# Designing a minibinder against ribosomal protein uL14m

Target, large ribosomal subunit protein uL14m from Exophiala viscosa: MIQLKTLLNCIDNSGAAIVECVAVMRKKTQHARIGDRIIVVVQKQRSFGPDNPGGSSLGIANKVRRGDIRHAVVVRAKKEQQRKDGGLIRFDDNACVLINKNGDPIGTRLSSMVGAELRDKKWSKILSLAPMHI

Starting binder, 94 residues: SREAMIERDFQIRYKAAQLLIDEIRAGDVDKDQLQAVLNAFELMVGYVRLLPVNVNMLIDIIREFIELLREKGEEKEKREAERILAKALEVKNQ

Computed backbone of the complex, before any changes:
């Protein structure tokens, strides 16, 4: 269950590796599902972005630092979630993508799959960056 | 230490609330953002009950938000923020 203090893997190339949930944008429940907007604090940043293996690029910097407060969208959740067809889905981890206040991804690439529930919440920019959605 | 963790948790919530307040001031009102700020204030009241060092910071940011809600015409949320302010003032006066 994604709630306050839950750690999430950041799967974009923004520079964040692990983030912590500090607020959920849904009402008073404080529990987030795939497709929900949350506020996170960056707990661990990457040494190099997922698009810069080997570290040879000059002048490329992470777009976020440890301690930054950012908006994020949940893209995978361990807690099972019922879909419209009655099926249940759950993932092996909790994952997110960092966004700006307008809902636009901070990064330019996602390194792994996202839940298809993002379509129902109209996160089309995130869906277009994902290599796969299930 | 326990006190260092309380201080750290307070500062994170304060930063998150300030971020959301700045976004609400600059743009259209989003009810989810308003509720997220109110929830952050409730959490921070809990922290200042345990360690009152930041109670004045909390009072100040709540008053800032009440003024913003008045300017935006959000009467329901303003009353909720005033209720939370009363809790923070109780802590200060102990």
């Amino acid at each position: 269950m994604i709630q306050l203090k839950t750690l999430l893997n950041c799967i974009d190339n923004s520079g964040a590796a692990i983030v912590e949930c500090v607020a959920v944008m849904r009402k008073k429940t404080q529990h987030a599902r795939i497709g929900d907007r949350i506020i996170v604090v960056v707990q661990k940043q990457r040494s190099f972005g997922p698009d810069n293996p080997g570290g040879s690029s000059l002048g490329i910097a992470n777009k976020v630092r440890r301690g930054d407060i950012r908006h994020a969208v949940v893209v995978r959740a361990k807690k099972e979630q019922q879909r419209k067809d009655g099926g249940l889905i759950r993932f092996d981890d909790n994952a997110c993508v960092l966004i700006n206040k307008n809902g636009d991804p901070i990064g330019t690439r996602l390194s792994s799959m996202v839940g298809a529930e993002l379509r129902d919440k109209k996160w089309s920019k995130i869906l277009s960056l994902a290599p796969m959605h299930i | 230490s326990r006190e260092a963790m309380i201080e750290r948790d307070f500062q994170i919530r304060y930063k998150a609330a300030q971020l959301l307040i700045d976004e609400i001031r600059a743009g259209d009102v989003d009810k989810d953002q308003l509720q997220a700020v109110l929830n952050a204030f409730e959490l921070m009241v809990g922290y200042v009950r345990l360690l009152p060092v930041n109670v004045n910071m909390l009072i100040d940011i709540i008053r800032e938000f009440i003024e913003l809600l008045r300017e935006k015409g959000e009467e329901k949320e303003k009353r909720e923020a005033e209720r939370i302010l009363a809790k923070a003032l109780e802590v200060k006066n102990q």

The site on the target combines nonpolar strand residues (Val22, Ile39, Val41, Ile69) with polar ones (Lys5, Glu20, His71). Loops add Leu4, Met25, Gln30 and the basic Arg26, Lys27 and Lys101. The binder meets this surface with helices 1 and 2.

Each trial modifies the incumbent, the best design so far, and is compared with it. All structures and outcomes are computed estimates that await experimental testing.

## Trial 1: Glu23Ala

Binder Glu23, on helix 1, hydrogen-bonds to target His71 and lies against both it and Lys101. With Glu23Ala, binding drops sharply, per the model. No reliable complex is predicted, probably because alanine offers neither the hydrogen bond nor a negative charge beside the lysine.

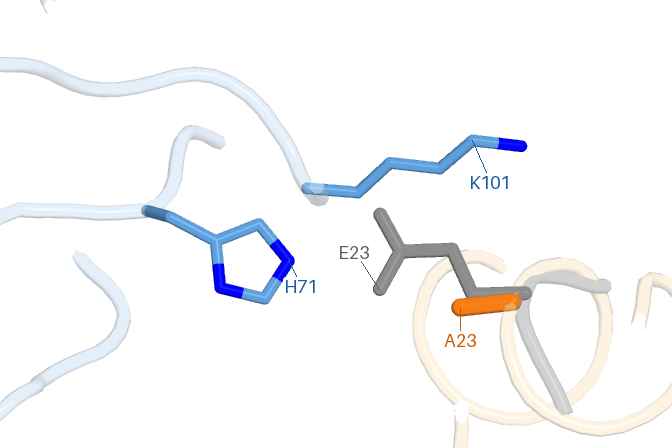
Glu23Ala overlaid on the incumbent's pose, with the old side chain gray, the new one orange, and target His71 and Lys101 blue. Each close-up shows one of several predicted models, with close polar atoms joined by dashes; the discussion ignores those that don't recur across predictions.

## Trial 2: Met57Lys

Binder Met57, on helix 3, has no consistent contact with the target. Should Met57Lys be adopted, the target is expected to be held about equally tightly, so the incumbent stays. Lysine makes no lasting contact either, which likely explains the indifference.

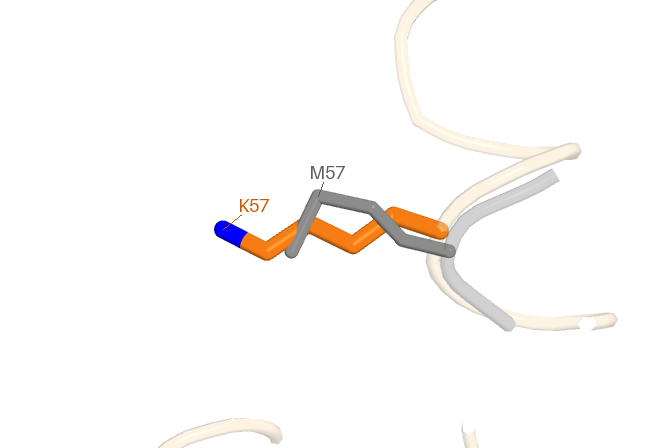
Met57Lys, with no target residue near enough to draw.

## Trial 3: Leu19Gln

Binder Leu19, on helix 1, rests on target Ile69. With Leu19Gln in place, the binder appears to match the incumbent in modelled binding, and the replacement is not kept. Glutamine still leans on target Ile69 and hydrogen-bonds to its backbone, while binder Ala16 also reaches that isoleucine. These gains may just offset the cost of partly burying a polar group.

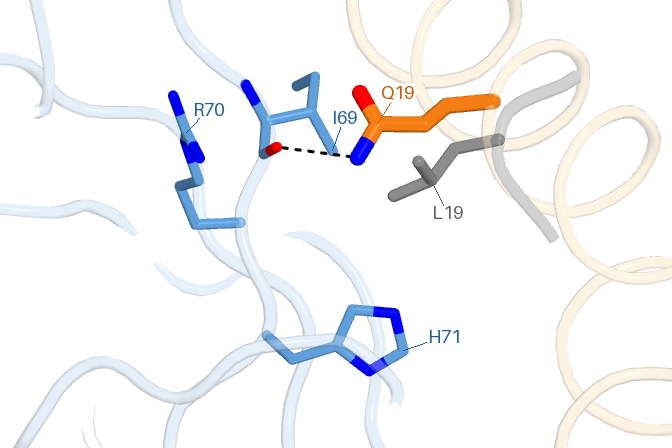
Leu19Gln beside target Ile69, Arg70 and His71.

## Trial 4: Leu19Glu

The same binder leucine, against target Ile69, now becomes glutamate. The Leu19Glu mutant is predicted to bind far less avidly than the incumbent, and its placement becomes uncertain. Unlike glutamine, glutamate cannot donate a hydrogen bond, and its charge is probably costly to strip of water here.

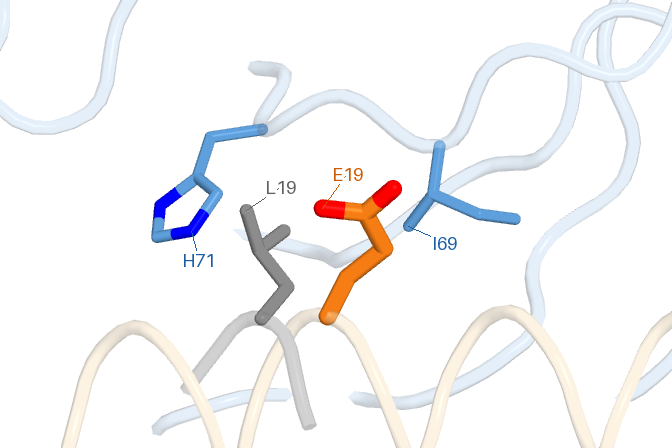
Leu19Glu beside target Ile69 and His71.

## Trial 5: Ala36Met

Binder Ala36, on helix 2, grazes target Val24 and Met25. On trying Ala36Met, computed binding falls steeply. No convincing bound arrangement emerges, suggesting that there is room for a methyl group but not a long side chain.

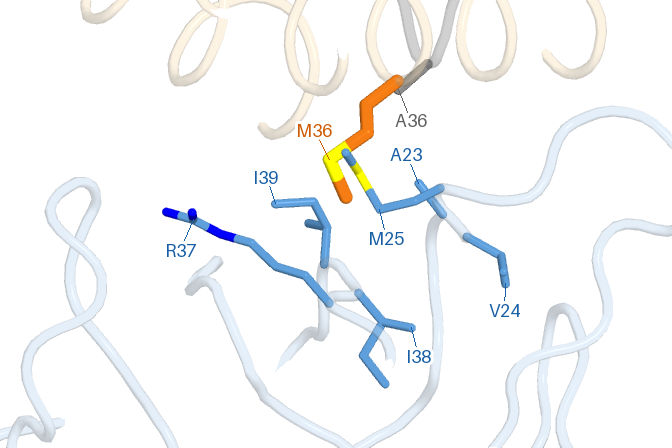
Ala36Met among target residues including Val24, Met25 and Ile39.

## Trial 6: Ala16Val and Asn39Tyr

Binder Ala16, on helix 1, lightly brushes target Val22, Ile39 and Ile69. Binder Asn39, on helix 2, hydrogen-bonds to the backbone of target Lys27. Should Ala16Val and Asn39Tyr be adopted, the predicted grip is about the same, so neither is carried forward.

The valine sits against target Val22 and Ile39, and the tyrosine against target Leu4 and Gln30. Binder Leu20 and Ala36 gain contact with target Ile39 and Met25, respectively, but the backbone bond goes and binder Leu43 leaves target Leu4. Gains and losses plausibly cancel.

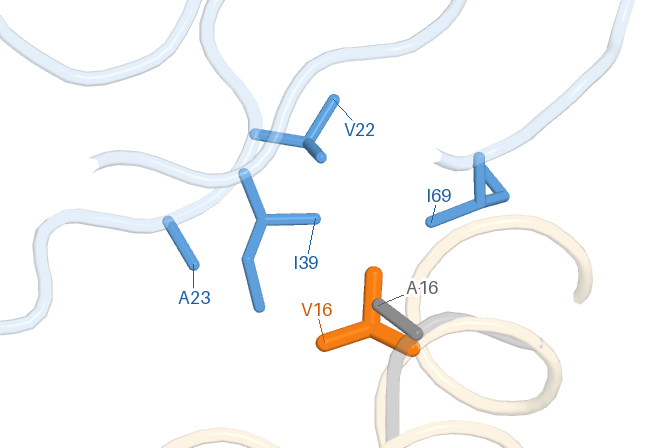
Ala16Val with target Val22, Ala23, Ile39 and Ile69.

## Trial 7: Asp32Leu and Met57Lys

Binder Asp32, on helix 2, only skims target Met25 and Lys27, while binder Met57 lies outside the interface. With Asp32Leu and Met57Lys in place, the design is predicted to outbind the incumbent, and both are carried forward.

Leucine nestles against target Met25, Arg26 and Lys27, although binder Gln35 and Asn39 lose their contacts with that lysine. Since Met57Lys alone changes little and still makes no steady contact, the gain likely comes from leucine. Arginine and lysine have long hydrocarbon stems, so even a basic loop can offer nonpolar surface.

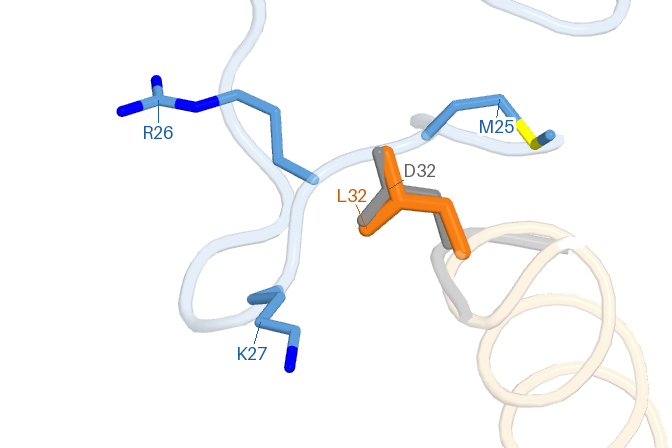
Asp32Leu with target Met25, Arg26 and Lys27.

## Trial 8: Ile12Pro and Leu20Phe

On binder helix 1, Ile12 covers target Val22 and Val41, while binder Leu20 just reaches target Ile39 and His71. The mutant with Ile12Pro and Leu20Phe is expected to bind much less avidly than the incumbent. It cannot be placed reliably on the target. Proline may distort the helix and phenylalanine may crowd the interface, but their effects cannot be separated.

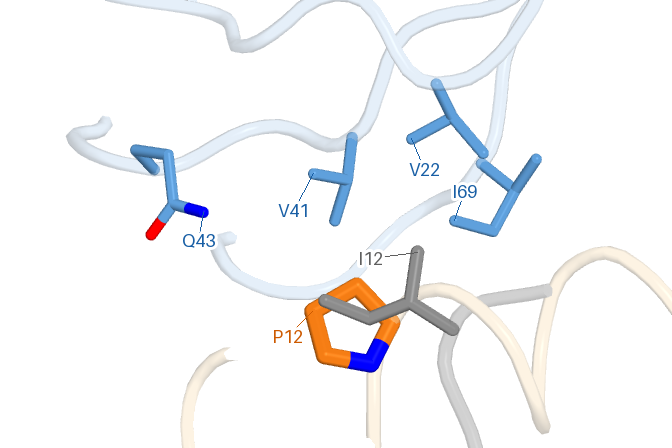
Ile12Pro with target Val22, Val41, Gln43 and Ile69.

## Trial 9: Leu19Gln and Leu32Tyr

Binder Leu19 touches target Ile69, and binder Leu32 lies along target Met25, Arg26 and Lys27. When Leu19Gln and Leu32Tyr are tried together, binding drops heavily, per the model.

Both new residues keep those partners, and glutamine again bonds to the backbone of target Ile69. Binder Ala16 meets that isoleucine, and binder Arg13 gains a salt bridge to target Glu20. However, binder Arg8 approaches the like-charged target Arg66, and binder Glu23 loses its packing against target His71. Leu19Gln is neutral in trial 3, so tyrosine's bulk is a suspect, though a joint effect remains possible.

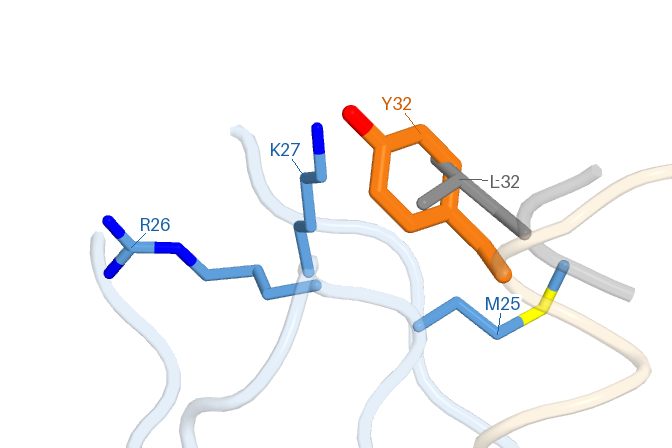
Leu32Tyr with target Met25, Arg26 and Lys27.

## Trial 10: Leu20Glu

Binder Leu20 makes only glancing contact with target Ile39 and His71. Should Leu20Glu be adopted, the target is predicted to be held far more weakly. No dependable complex results, perhaps because even this loosely packed spot is too nonpolar for a charge.

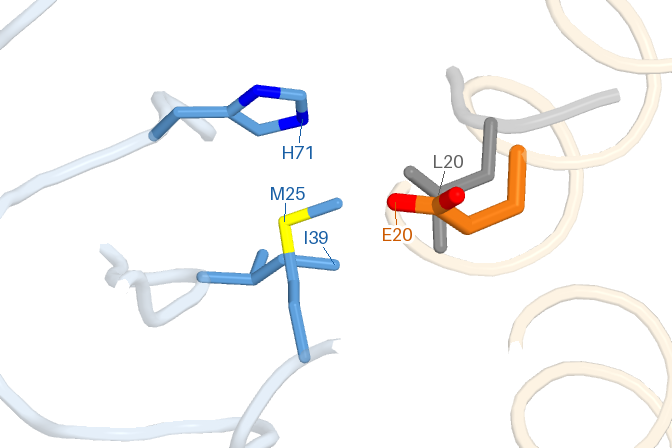
Leu20Glu near target Met25, Ile39 and His71.

## Trial 11: Leu32Trp

Binder Leu32 rests on the target loop at Met25, Arg26 and Lys27. With Leu32Trp in place, the binder appears to underperform the incumbent in computed binding. Tryptophan touches the same residues, so its large, rigid ring may simply fit them less well.

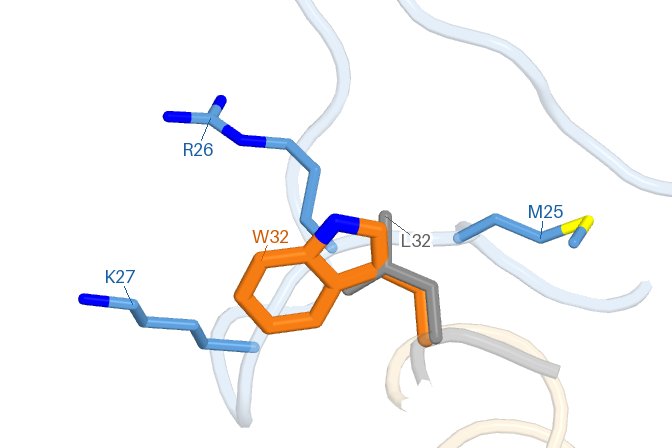
Leu32Trp with target Met25, Arg26 and Lys27.

## Trial 12: Asp9Phe

Binder Asp9, on helix 1, forms a salt bridge with target Lys5. The Asp9Phe mutant should, by prediction, bind far less avidly than the incumbent. Its position on the target is unresolved, probably because a bulky neutral ring replaces the lysine's charge partner.

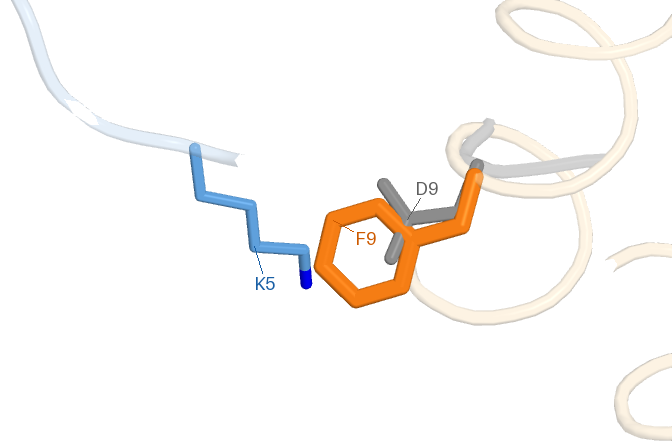
Asp9Phe overlaid on the incumbent's pose, with target Lys5.

## Trial 13: Leu32Gln

Binder Leu32, in contact with target Met25, Arg26 and Lys27, now becomes glutamine. With Leu32Gln, modelled binding drops. Glutamine touches target Met25 and hydrogen-bonds to its backbone, but gives up the basic neighbors. Broad, well-fitted nonpolar contact seems worth more here than that bond.

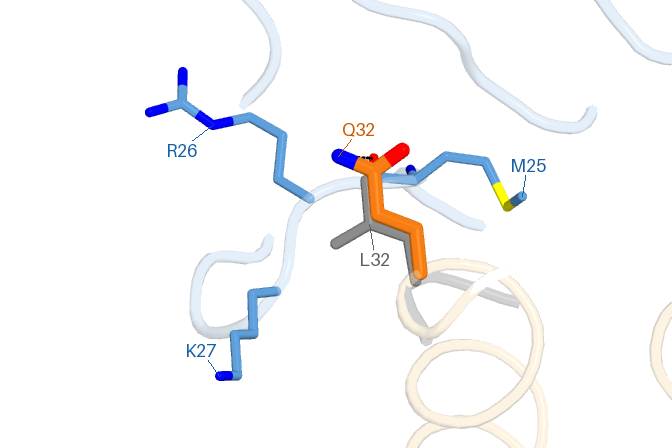
Leu32Gln with target Met25, Arg26 and Lys27.

## Trial 14: Arg13Met

Binder Arg13, on helix 1, leans on target Val22. Should Arg13Met be adopted, the target is expected to be held more tightly, and this design becomes the incumbent. Methionine keeps the same contact, and plausibly suits the valine better because it brings no positive charge to a nonpolar patch near target Lys5.

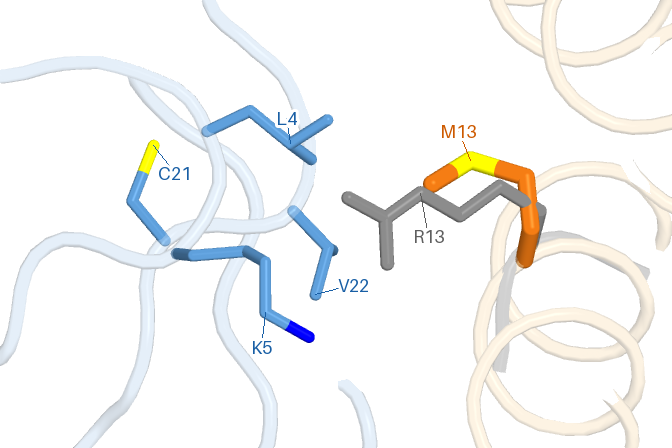
Arg13Met with target Leu4, Lys5, Cys21 and Val22.

## Trial 15: Asn39Asp

In the incumbent, binder Asn39 only brushes target Gln30. With Asn39Asp in place, predicted binding falls far short of the incumbent's. No trustworthy complex emerges, and the asparagine's slight contact does not explain so large a loss.

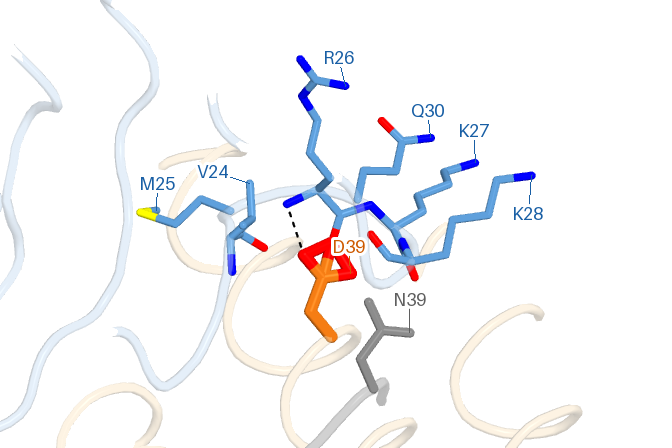
Asn39Asp near target residues including Met25, Lys27 and Gln30.

## Trial 16: Gln33Ala

Binder Gln33, on helix 2, presses against target Met25. The Gln33Ala mutant is predicted to bind more avidly than the incumbent and takes its place. Alanine scarcely reaches the methionine, and binder Lys15 loses a hydrogen bond to the backbone of target Gly67. The contacts do not account for the gain, though alanine's preference for helices may contribute.

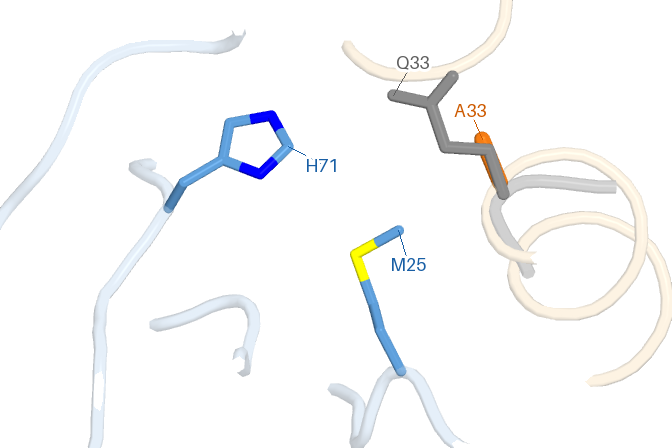
Gln33Ala with target Met25 and His71.

## Trial 17: Glu23Ile

Binder Glu23 still hydrogen-bonds to target His71 and rests against it and Lys101. On trying Glu23Ile, binding plunges, per the model. As with alanine, no clear bound arrangement appears, suggesting that nonpolar bulk cannot substitute for the carboxylate.

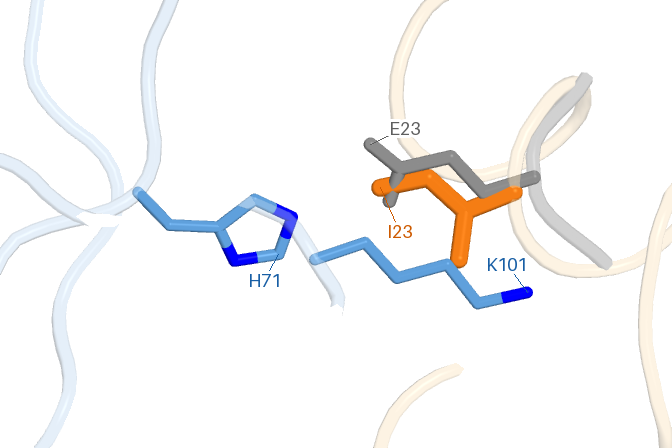
Glu23Ile overlaid on the incumbent's pose, with target His71 and Lys101.

## Trial 18: Glu23Gln

Binder Glu23, beside target His71 and Lys101, now becomes its neutral amide. Should Glu23Gln be adopted, the target is predicted to be held much more weakly. Glutamine keeps the hydrogen bond to the histidine but loses the packing on both residues. Together with the alanine and isoleucine results, this suggests that the negative charge matters.

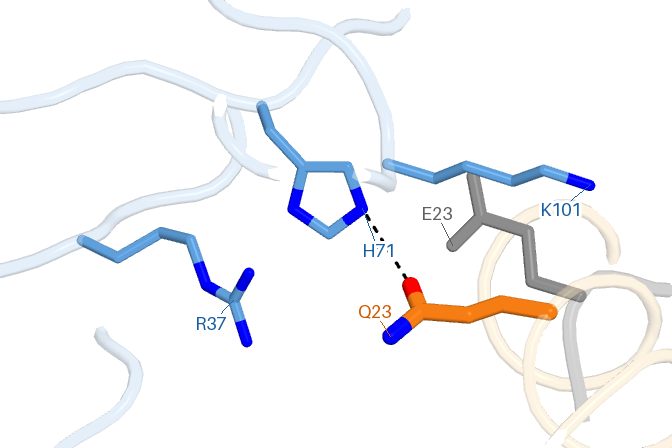
Glu23Gln with target Arg37, His71 and Lys101.

## The resulting design

The best design comes from trial 16 and carries Arg13Met, Asp32Leu, Gln33Ala and the apparently neutral Met57Lys. It is predicted to bind far better than the starting binder, with a confidently modelled interface.

Final sequence: SREAMIERDFQIMYKAAQLLIDEIRAGDVDKLALQAVLNAFELMVGYVRLLPVNVNKLIDIIREFIELLREKGEEKEKREAERILAKALEVKNQ

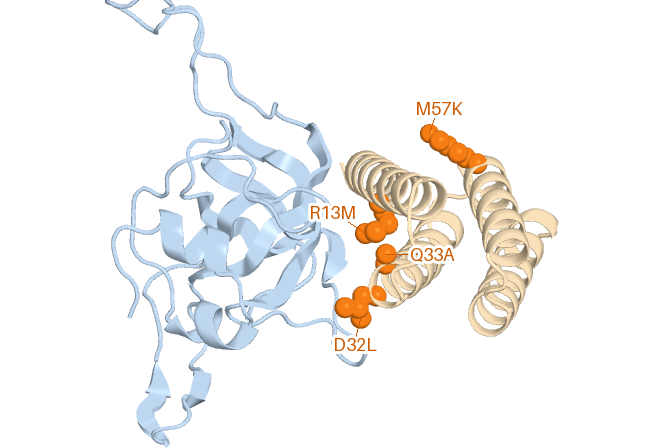
The final complex, with the target pale blue, the binder pale orange and side chains that differ from the start as orange spheres.

## What this target wants

On binder helix 1, the predictions favor a nonpolar stretch flanked by acids. Binder Asp9 pairs with target Lys5, and binder Glu23 engages target His71 and Lys101. Between them, binder Ile12 and Met13 cover target Val22, while binder Lys15 and Leu19 rest on target Ile69. Glutamine is tolerated at binder position 19 in the starting design.

On binder helix 2, they favor leucine at 32 against the target loop from Met25 to Lys27, and alanine at 33 and 36, with binder Leu43 meeting target Leu4.

They argue against removing either flanking acid, adding acids at binder positions 19, 20 or 39 despite the target's basic loops, placing a long side chain at 36, or using a polar or large aromatic residue at 32.